The binder covers a patch near the N-terminus of a GSKIP domain-containing protein from Harpellales. The patch comprises one face of a helix, a neighboring strand and the adjoining loops, with hydrophobic side chains set among polar and charged ones.

Target sequence: MFSANDELNETIKEHLYGISTCKMIELKDGNARALLKLLEGDELLIELSEKYYRIIEIKNSNNPNLFKLNYNYESLTALLRDSSMKFQDQMYKELVSKLEKFA

Starting binder, a 125-residue nanobody: QVQLQESGGGTVQPGGSLKLSCSAAPEIASLILQMGWFRQAPGQEREFVAGINFLLDITYYADSVKGRFTISRDNAMNAVYLQMNSVKAEDTAVYYCAASFSLEPTTRPEDYDYWGQGTQVTVSS

The two are predicted to dock like this:
């Protein structure tokens, strides 16, 4: 059976190129939570509930107004693109690297 | 309830080999981002032995065991192993399995969230 923790774990693994670190948070319900540290240094508590990713708390940030608290994102990628300029930069570098491999 | 269970401890001759196992309870397995082995000899503080980070796909070792011990993982069984080769008298200790929910590799016991009860390894002629 694929739990919310399994799903969050897998998608975090797919985005390691663009985040600094993470910590999984133990919950007793069917939801999953993790503390993410962005490449900018901001710390966000995120939650996967049903099929949506959301920022439920801004733990540490110099610019908290950049983040959409409790907004439902369809994917972790969408959340990170909207929340982190350095993630956007790393994502483009990752794409360019893969295209150069075929050039 | 037992969340981490070690097995495989026992008596081994110097220069011999022993394999330790640690299994995680299903209810915490999906939270674990890394696991480690620690050991404690009588009158000593608990010391780091080896670690495996599941997301970064890396392993790391204390200097005292590098080249002799290997940590590995079996995803199908939610199990982590410590292969101990070329064992020495100073390897005699209680070995503990520990699990962390954090991504960042760490050798500090206080950074680990769950601990096993320990298994004795004795290196004796």
């Amino acid at each position: 059976m694929f739990s919310a923790n399994d799903e969050l774990n897998e998608t975090i693994k797919e985005h390691l190129y663009g985040i600094s670190t993470c910590k999984m948070i133990e919950l007793k319900d069917g939801n999953a939570r993790a503390l993410l540290k962005l490449l900018e240094g901001d710390e966000l508590l995120i939650e996967l509930s049903e099929k949506y990713y959301r920022i439920i708390e801004i733990k540490n940030s110099n610019n908290p107004n950049l983040f959409k608290l409790n907004y439902n994102y369809e994917s972790l990628t969408a959340l990170l693109r909207d929340s982190s300029m350095k993630f956007q930069d790393q994502m483009y570098k990752e794409l360019v690297s893969k295209l150069e491999k075929f050039a | 309830q037992v969340q981490l269970q070690e097995s495989g401890g026992g008596t081994v001759q110097p220069g011999g080999s022993l394999k330790l196992s640690c299994s995680a309870a299903p209810e915490i397995a999906s939270l674990i981002l890394q696991m480690g082995w620690f050991r404690q000899a009588p009158g000593q503080e608990r010391e780091f032995v080896a670690g495996i980070n599941f997301l970064l796909d890396i392993t790391y070792y204390a200097d005292s065991v590098k080249g002799r011990f290997t940590i590995s993982r079996d995803n199908a069984m939610n199990a982590v192993y410590l292969q101990m080769n070329s064992v020495k008298a100073e390897d005699t200790a209680v070995y503990y399995c520990a699990a962390s929910f954090s991504l960042e590799p760490t050798t500090r016991p206080e950074d680990y969230d769950y601990w096993g009860q320990g298994t004795q390894v004795t290196v004796s002629s």

All structures and outcomes are computed, and none has been confirmed by experiment. Numbering runs sequentially along each chain, without an antibody scheme. Residues named below 30 belong to the target, and the rest to the binder.

At the start, the binder's CDR1 loop places Ser30 against the target helix, and Leu31 and Leu33 against Met24. In CDR2, Leu55 rests on Lys13 and Leu16. CDR3 follows the target strand, where Phe101 and Leu103 make backbone hydrogen bonds with Met24 and Cys22, while Tyr114 hydrogen-bonds to Glu26.

## Round 1: F101M

With F101M, the binder is predicted to bind far more strongly than the starting design. Like phenylalanine, Met101 packs against target Met24 and pairs with its backbone. The contacts therefore do not explain the gain, although a flexible side chain may fit here more easily than a rigid ring. This variant becomes the running best.

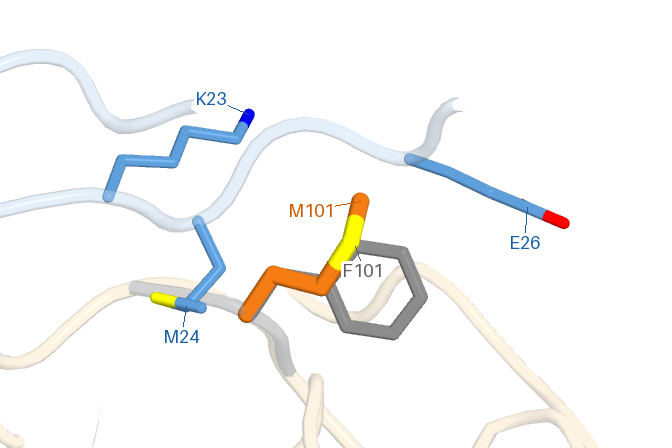
F101M beside target Lys23, Met24 and Glu26, with the old side chain gray, the new one orange and target residues blue. The close-ups each come from a single predicted structure, whose polar contacts are dashed; the description keeps to bonds found in a majority of the models.

## Round 2: S30T, F54Y, S102T

Owing to S30T, F54Y and S102T together, the modelled complex weakens sharply and has no reliable pose. In the running best, Ser30 packs against target Asn5 and Asp6, hydrogen-bonds to Asp6 and uses its backbone to bond with Asn9. Phe54 only grazes Lys13, as Ser102 does Cys22 and Lys23. Threonine's extra methyl may crowd position 30, but that swap is not isolated.

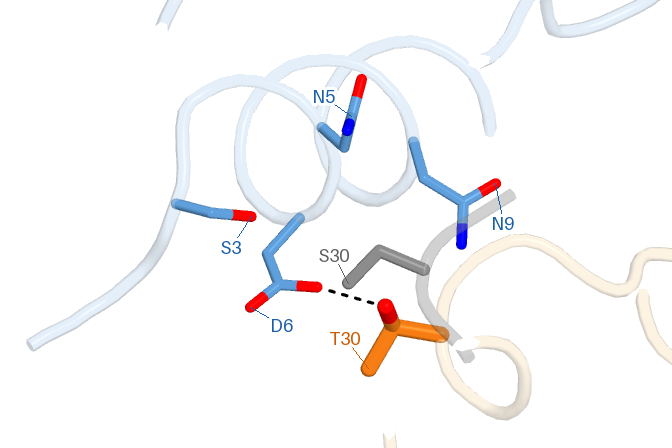
S30T beside target Ser3, Asn5, Asp6 and Asn9.

## Round 3: L55F, S102T

Predicted affinity with L55F and S102T is severely compromised. Leu55 lies against target Lys13 and Leu16, and Ser102 at the margin of the strand. Both replacements add bulk, but the variant cannot be placed with confidence, and the contacts do not reveal why.

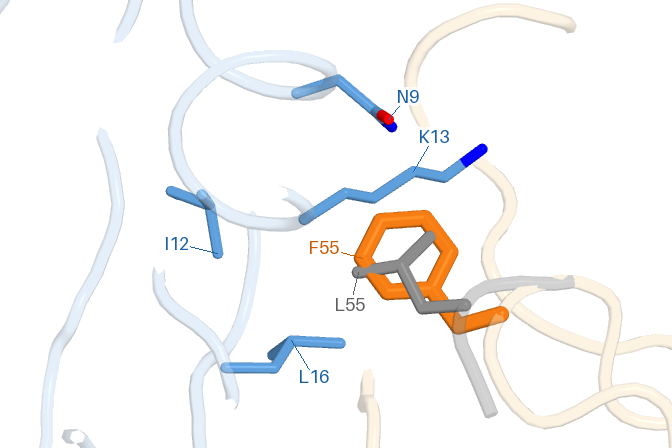
L55F beside target Asn9, Ile12, Lys13 and Leu16.

## Round 4: S30D

Variant S30D behaves in the prediction as a much poorer binder. This swap alone is enough to lose a dependable pose. It replaces the hydroxyl next to target Asp6 with a carboxylate, which probably removes a hydrogen-bond donor and sets like charges side by side.

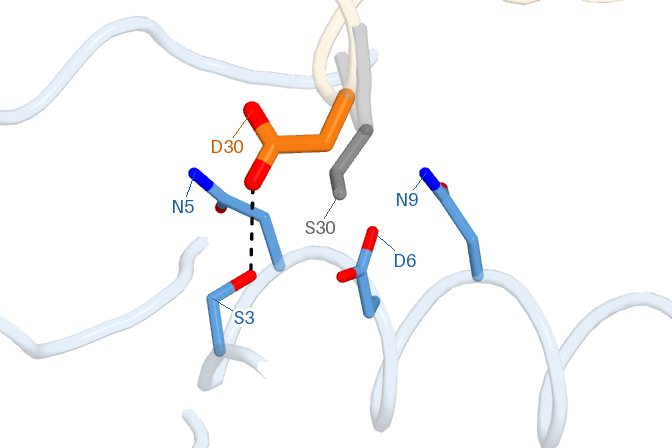
S30D beside target Ser3, Asn5, Asp6 and Asn9.

## Round 5: S30N, F54M, S102T

Carrying S30N, F54M and S102T, the binder is expected to bind far more weakly than the running best. Its placement becomes uncertain. Asparagine can donate a hydrogen bond, but may be too large to meet target Asp6 as serine does. The swaps at the lightly contacting positions 54 and 102 could also contribute.

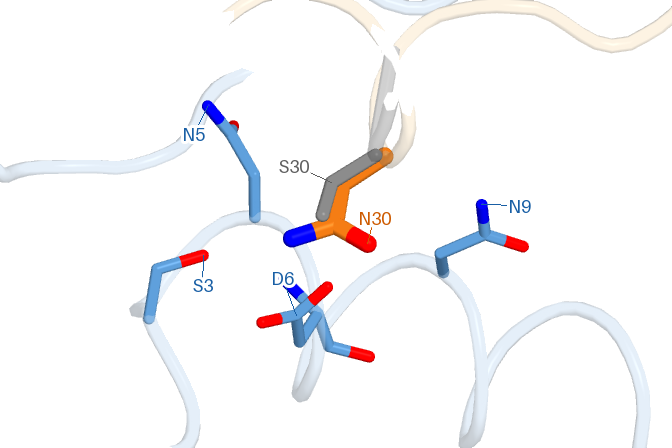
S30N, overlaid on the earlier pose, beside target Ser3, Asn5, Asp6 and Asn9.

## Round 6: D113Q

Owing to D113Q, the computed complex weakens greatly. In the running best, Asp113 of CDR3 forms a salt bridge with target Lys23. Neutral glutamine cannot supply that charge pairing, and no well-defined pose remains. The aspartate may help hold this design in place, either through the bridge or by shaping the loop.

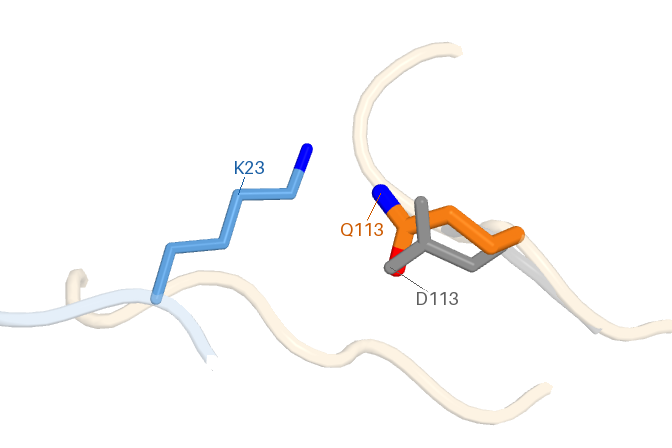
D113Q, overlaid on the earlier pose, beside target Lys23.

## Round 7: M101F, R108E

With M101F and R108E, predicted affinity falls. The restored Phe101 keeps the packing and backbone bond with target Met24, while position 108 makes no lasting target contact with either charge. The decline agrees with the preference for methionine in round 1, although the charge reversal may have an effect of its own.

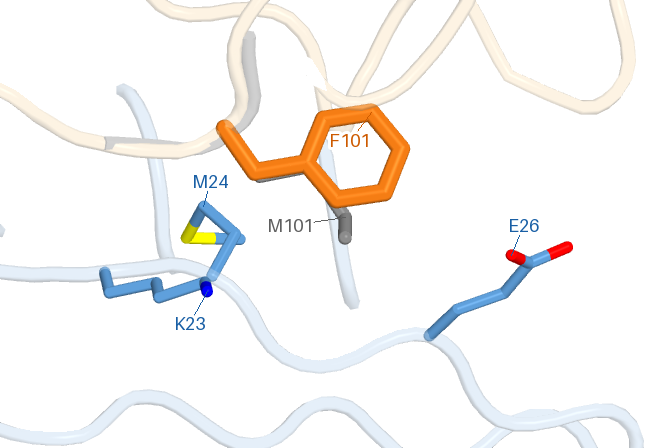
M101F beside target Lys23, Met24 and Glu26.

## Round 8: L33V, M101F

The L33V, M101F variant is modelled as a much poorer binder. Both positions normally pack on target Met24, and the variant has no reliable pose. Phe101 supports a pose in the starting design and in round 7, which points to L33V. The shorter valine may fail to reach Met24.

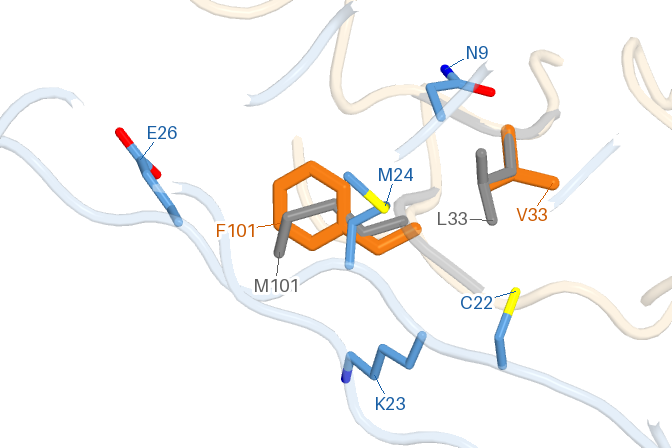
M101F and L33V, overlaid on the earlier pose, beside target Asn9, Cys22, Lys23, Met24 and Glu26.

## Round 9: L31R, L33K, L55Y

With L31R, L33K and L55Y, the binder is predicted to bind far more weakly than the running best. Leu31 touches target Asn5, Met24 and Glu26, Leu33 also covers Met24, and Leu55 meets Lys13 and Leu16. The variant finds no clear placement. Surrounding Met24 with positive charges is a plausible cause, though the tyrosine may share responsibility.

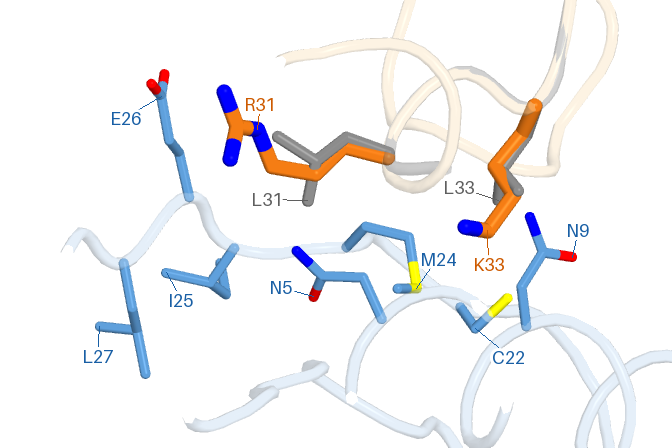
L31R and L33K, overlaid on the earlier pose, beside target Asn5, Asn9, Cys22 and Met24 through Leu27.

## Round 10: L31K

L31K weakens the modelled complex sharply. Lysine might in principle pair with nearby target Glu26, yet the pose becomes unreliable. Leucine's branched, nonpolar shape against Met24 and Asn5 appears to matter more than an opportunity for charge pairing.

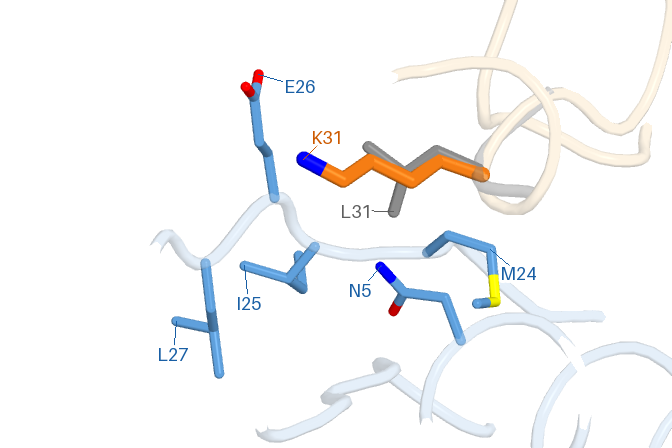
L31K, overlaid on the earlier pose, beside target Asn5 and Met24 through Leu27.

## Round 11: L31V, L33F, E104S

Computed affinity with L31V, L33F and E104S is heavily compromised. One leucine on target Met24 shrinks, the other grows, and Glu104 loses a side chain that only brushes Thr21. No trustworthy pose results. Both CDR1 replacements are hydrophobic, suggesting that shape matters too, although the swaps cannot be separated.

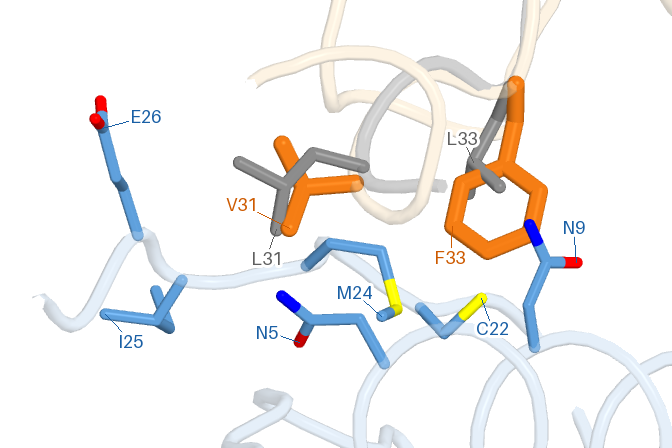
L31V and L33F, overlaid on the earlier pose, beside target Asn5, Asn9, Cys22 and Met24 through Glu26.

## Round 12: S30P, D113S

Variant S30P, D113S is predicted to be a far poorer binder. Proline has neither the hydroxyl suited to target Asp6 nor a backbone NH, and it constrains the loop beside Asn9. Ser113 cannot form a salt bridge with Lys23. Either change could account for the unresolved pose.

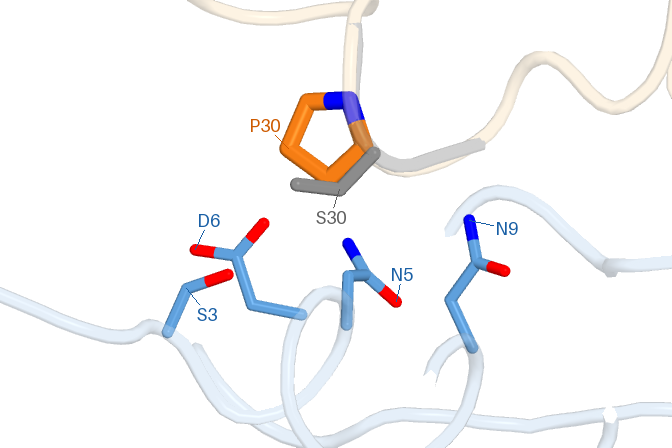
S30P, overlaid on the earlier pose, beside target Ser3, Asn5, Asp6 and Asn9.

## Round 13: L31R, L33Y, L103Y

Bearing L31R, L33Y and L103Y, the binder is expected to bind much more weakly than the running best. Besides the leucines on target Met24, this replaces Leu103, which packs on Leu16, Thr21 and Cys22 and pairs with the Cys22 backbone. The pose is uncertain, perhaps because larger, more polar side chains fit these sites poorly.

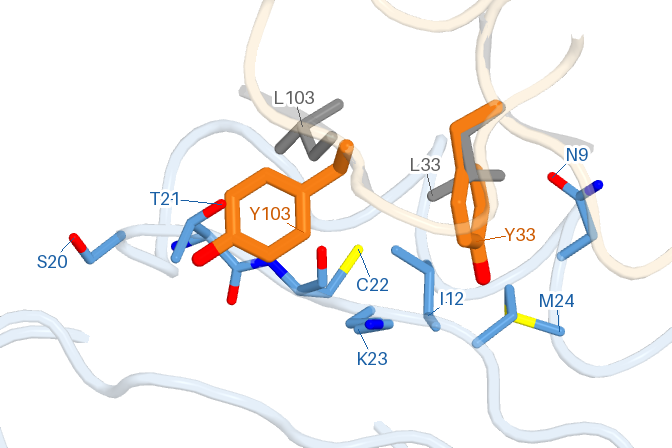
L103Y and L33Y, overlaid on the earlier pose, beside target Asn9, Ile12 and Ser20 through Met24.

## Round 14: S30F, L33K

Owing to S30F and L33K, the predicted complex weakens greatly and lacks a settled pose. Phenylalanine brings a bulky nonpolar ring to the polar site at target Asp6, while lysine brings charge to the packing site on Met24. Either mismatch could be responsible.

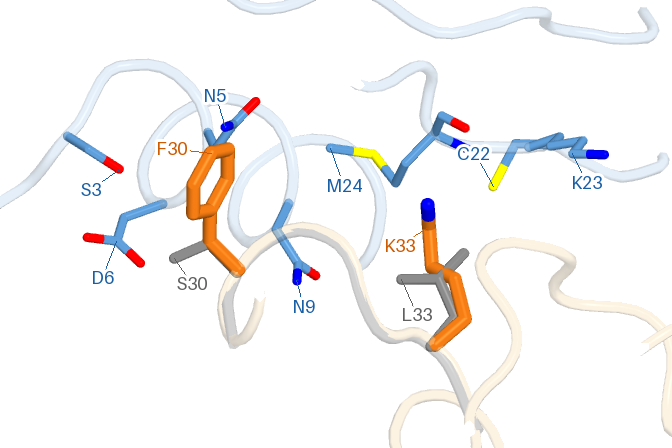
S30F and L33K, overlaid on the earlier pose, beside target Ser3, Asn5, Asp6, Asn9 and Cys22 through Met24.

## Round 15: L55F, L56R, S102T

Predicted affinity with L55F, L56R and S102T improves. Phe55 keeps leucine's contacts with target Lys13 and Leu16 and extends along the helix to Asn9 and Ile12. Arg56 hydrogen-bonds to the backbone of Ser20, where Leu56 has no persistent contact. Thr102 still only grazes the strand.

This variant differs from that of round 3 only by L56R, so the arginine makes the difference, possibly by anchoring CDR2 so that the ring can settle. The salt bridges from binder Asp57 to Lys13 and from Asp113 to Lys23 both disappear, indicating that this design can do without them. All three swaps enter the running best.

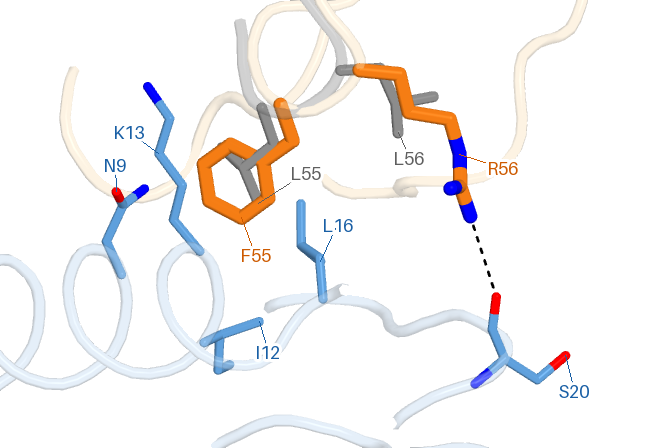
L55F and L56R beside target Asn9, Ile12, Lys13, Leu16 and Ser20.

## Round 16: S30Q

Variant S30Q behaves as a much weaker binder in the prediction. Gln30 still packs on target Asn5 and Asp6 and retains the backbone bond to Asn9, but the hydrogen bond to Asp6 is gone. This suggests that the site needs a short side chain whose donor falls exactly where serine's does.

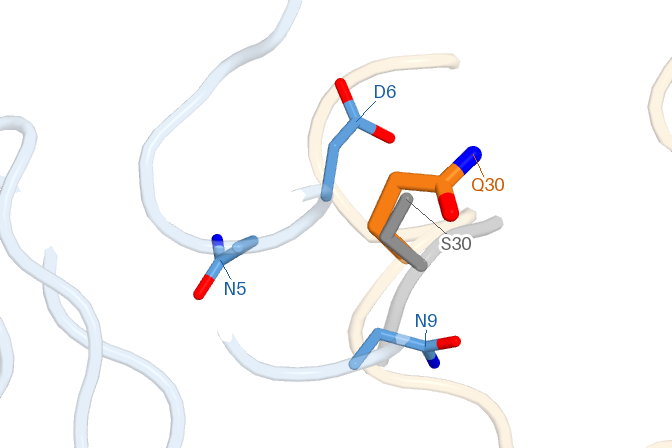
S30Q beside target Asn5, Asp6 and Asn9.

## Round 17: S30G, L33P, F55D

With S30G, L33P and F55D, the binder is predicted to bind far more weakly than the running best. Glycine removes the hydroxyl at target Asp6, proline replaces a leucine on Met24, and aspartate puts charge against Ile12 and Leu16. Any of these could explain the loss of a defined pose.

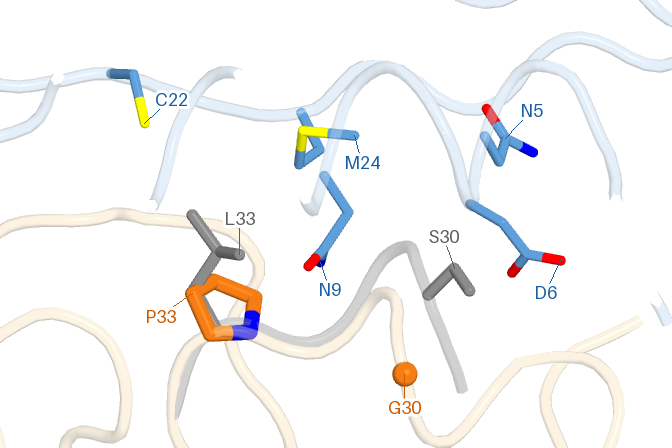
S30G and L33P, overlaid on the earlier pose, beside target Asn5, Asp6, Asn9, Cys22 and Met24.

## Round 18: L103M, P105I

Owing to L103M and P105I, the modelled complex strengthens. Leu103 in the running best packs on target Thr21 and Cys22 but no longer on Leu16. Met103 regains Leu16 while keeping those contacts and the backbone bond to Cys22. Phe55 now also packs on Cys22, and Thr102 on Lys23.

Position 105 makes no sustained target contact before or after. Methionine's reach may explain the gain, but removing proline could also let CDR3 adjust. Both swaps are carried forward.

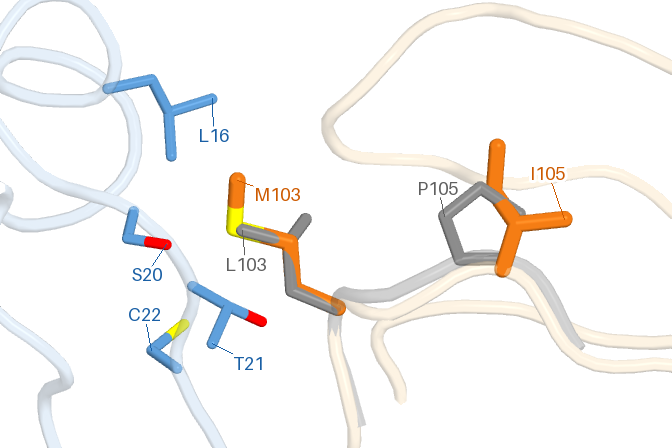
L103M and P105I beside target Leu16, Ser20, Thr21 and Cys22.

## Round 19: L31M, F54Y, R56A

Expected affinity with L31M, F54Y and R56A drops steeply, and the pose is no longer reliable. Alanine cannot reproduce the arginine's bond to target Ser20, a likely cause given rounds 3 and 15. Changing Leu31 on Met24, or adding a hydroxyl to Phe54 near Lys13, may also contribute.

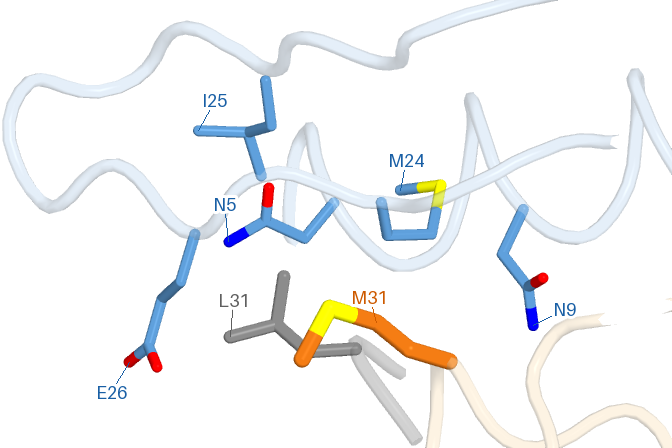
L31M beside target Asn5, Asn9 and Met24 through Glu26.

## The resulting design

The best design overall comes from round 18 and carries L55F, L56R, F101M, S102T, L103M and P105I. It has a confidently modelled interface, in which Met101 also reaches target Ile25, and is predicted to bind far more strongly than the starting nanobody.

Final sequence: QVQLQESGGGTVQPGGSLKLSCSAAPEIASLILQMGWFRQAPGQEREFVAGINFFRDITYYADSVKGRFTISRDNAMNAVYLQMNSVKAEDTAVYYCAASMTMEITTRPEDYDYWGQGTQVTVSS

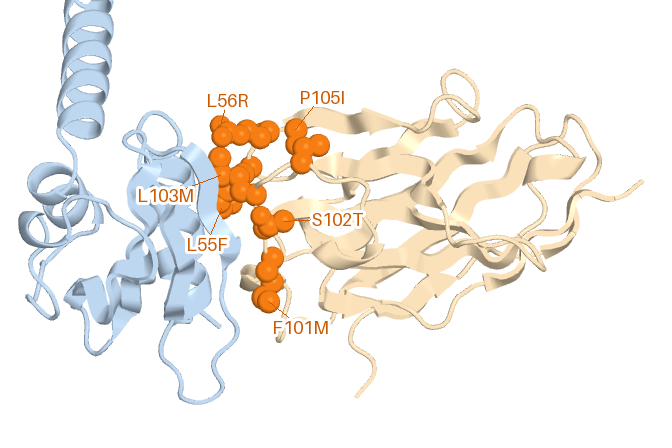
The final complex, with the target pale blue, the binder pale orange and side chains that differ from the start as orange spheres.

## What the target wants

Along the target strand, the predictions favor a CDR3 that pairs its backbone with Cys22 and Met24 and carries flexible hydrophobic side chains at 101 and 103. The evidence for methionine is direct at 101, but at 103 it is shared with P105I. Thr102 packs on Lys23, and Tyr114, never varied, bonds to Glu26.

In CDR1, they favor a small hydroxyl at 30 for target Asp6 and leucines at 31 and 33 around Met24. In CDR2, they favor phenylalanine at 55 across the helix and Leu16, provided that Arg56 is present to reach the Ser20 backbone.

The predictions argue against acidic or longer side chains at 30, charging or resizing the CDR1 leucines, and introducing Phe55 without Arg56. Asp113 is also safer retained, since replacing it is costly in an earlier design even though its salt bridge later proves dispensable.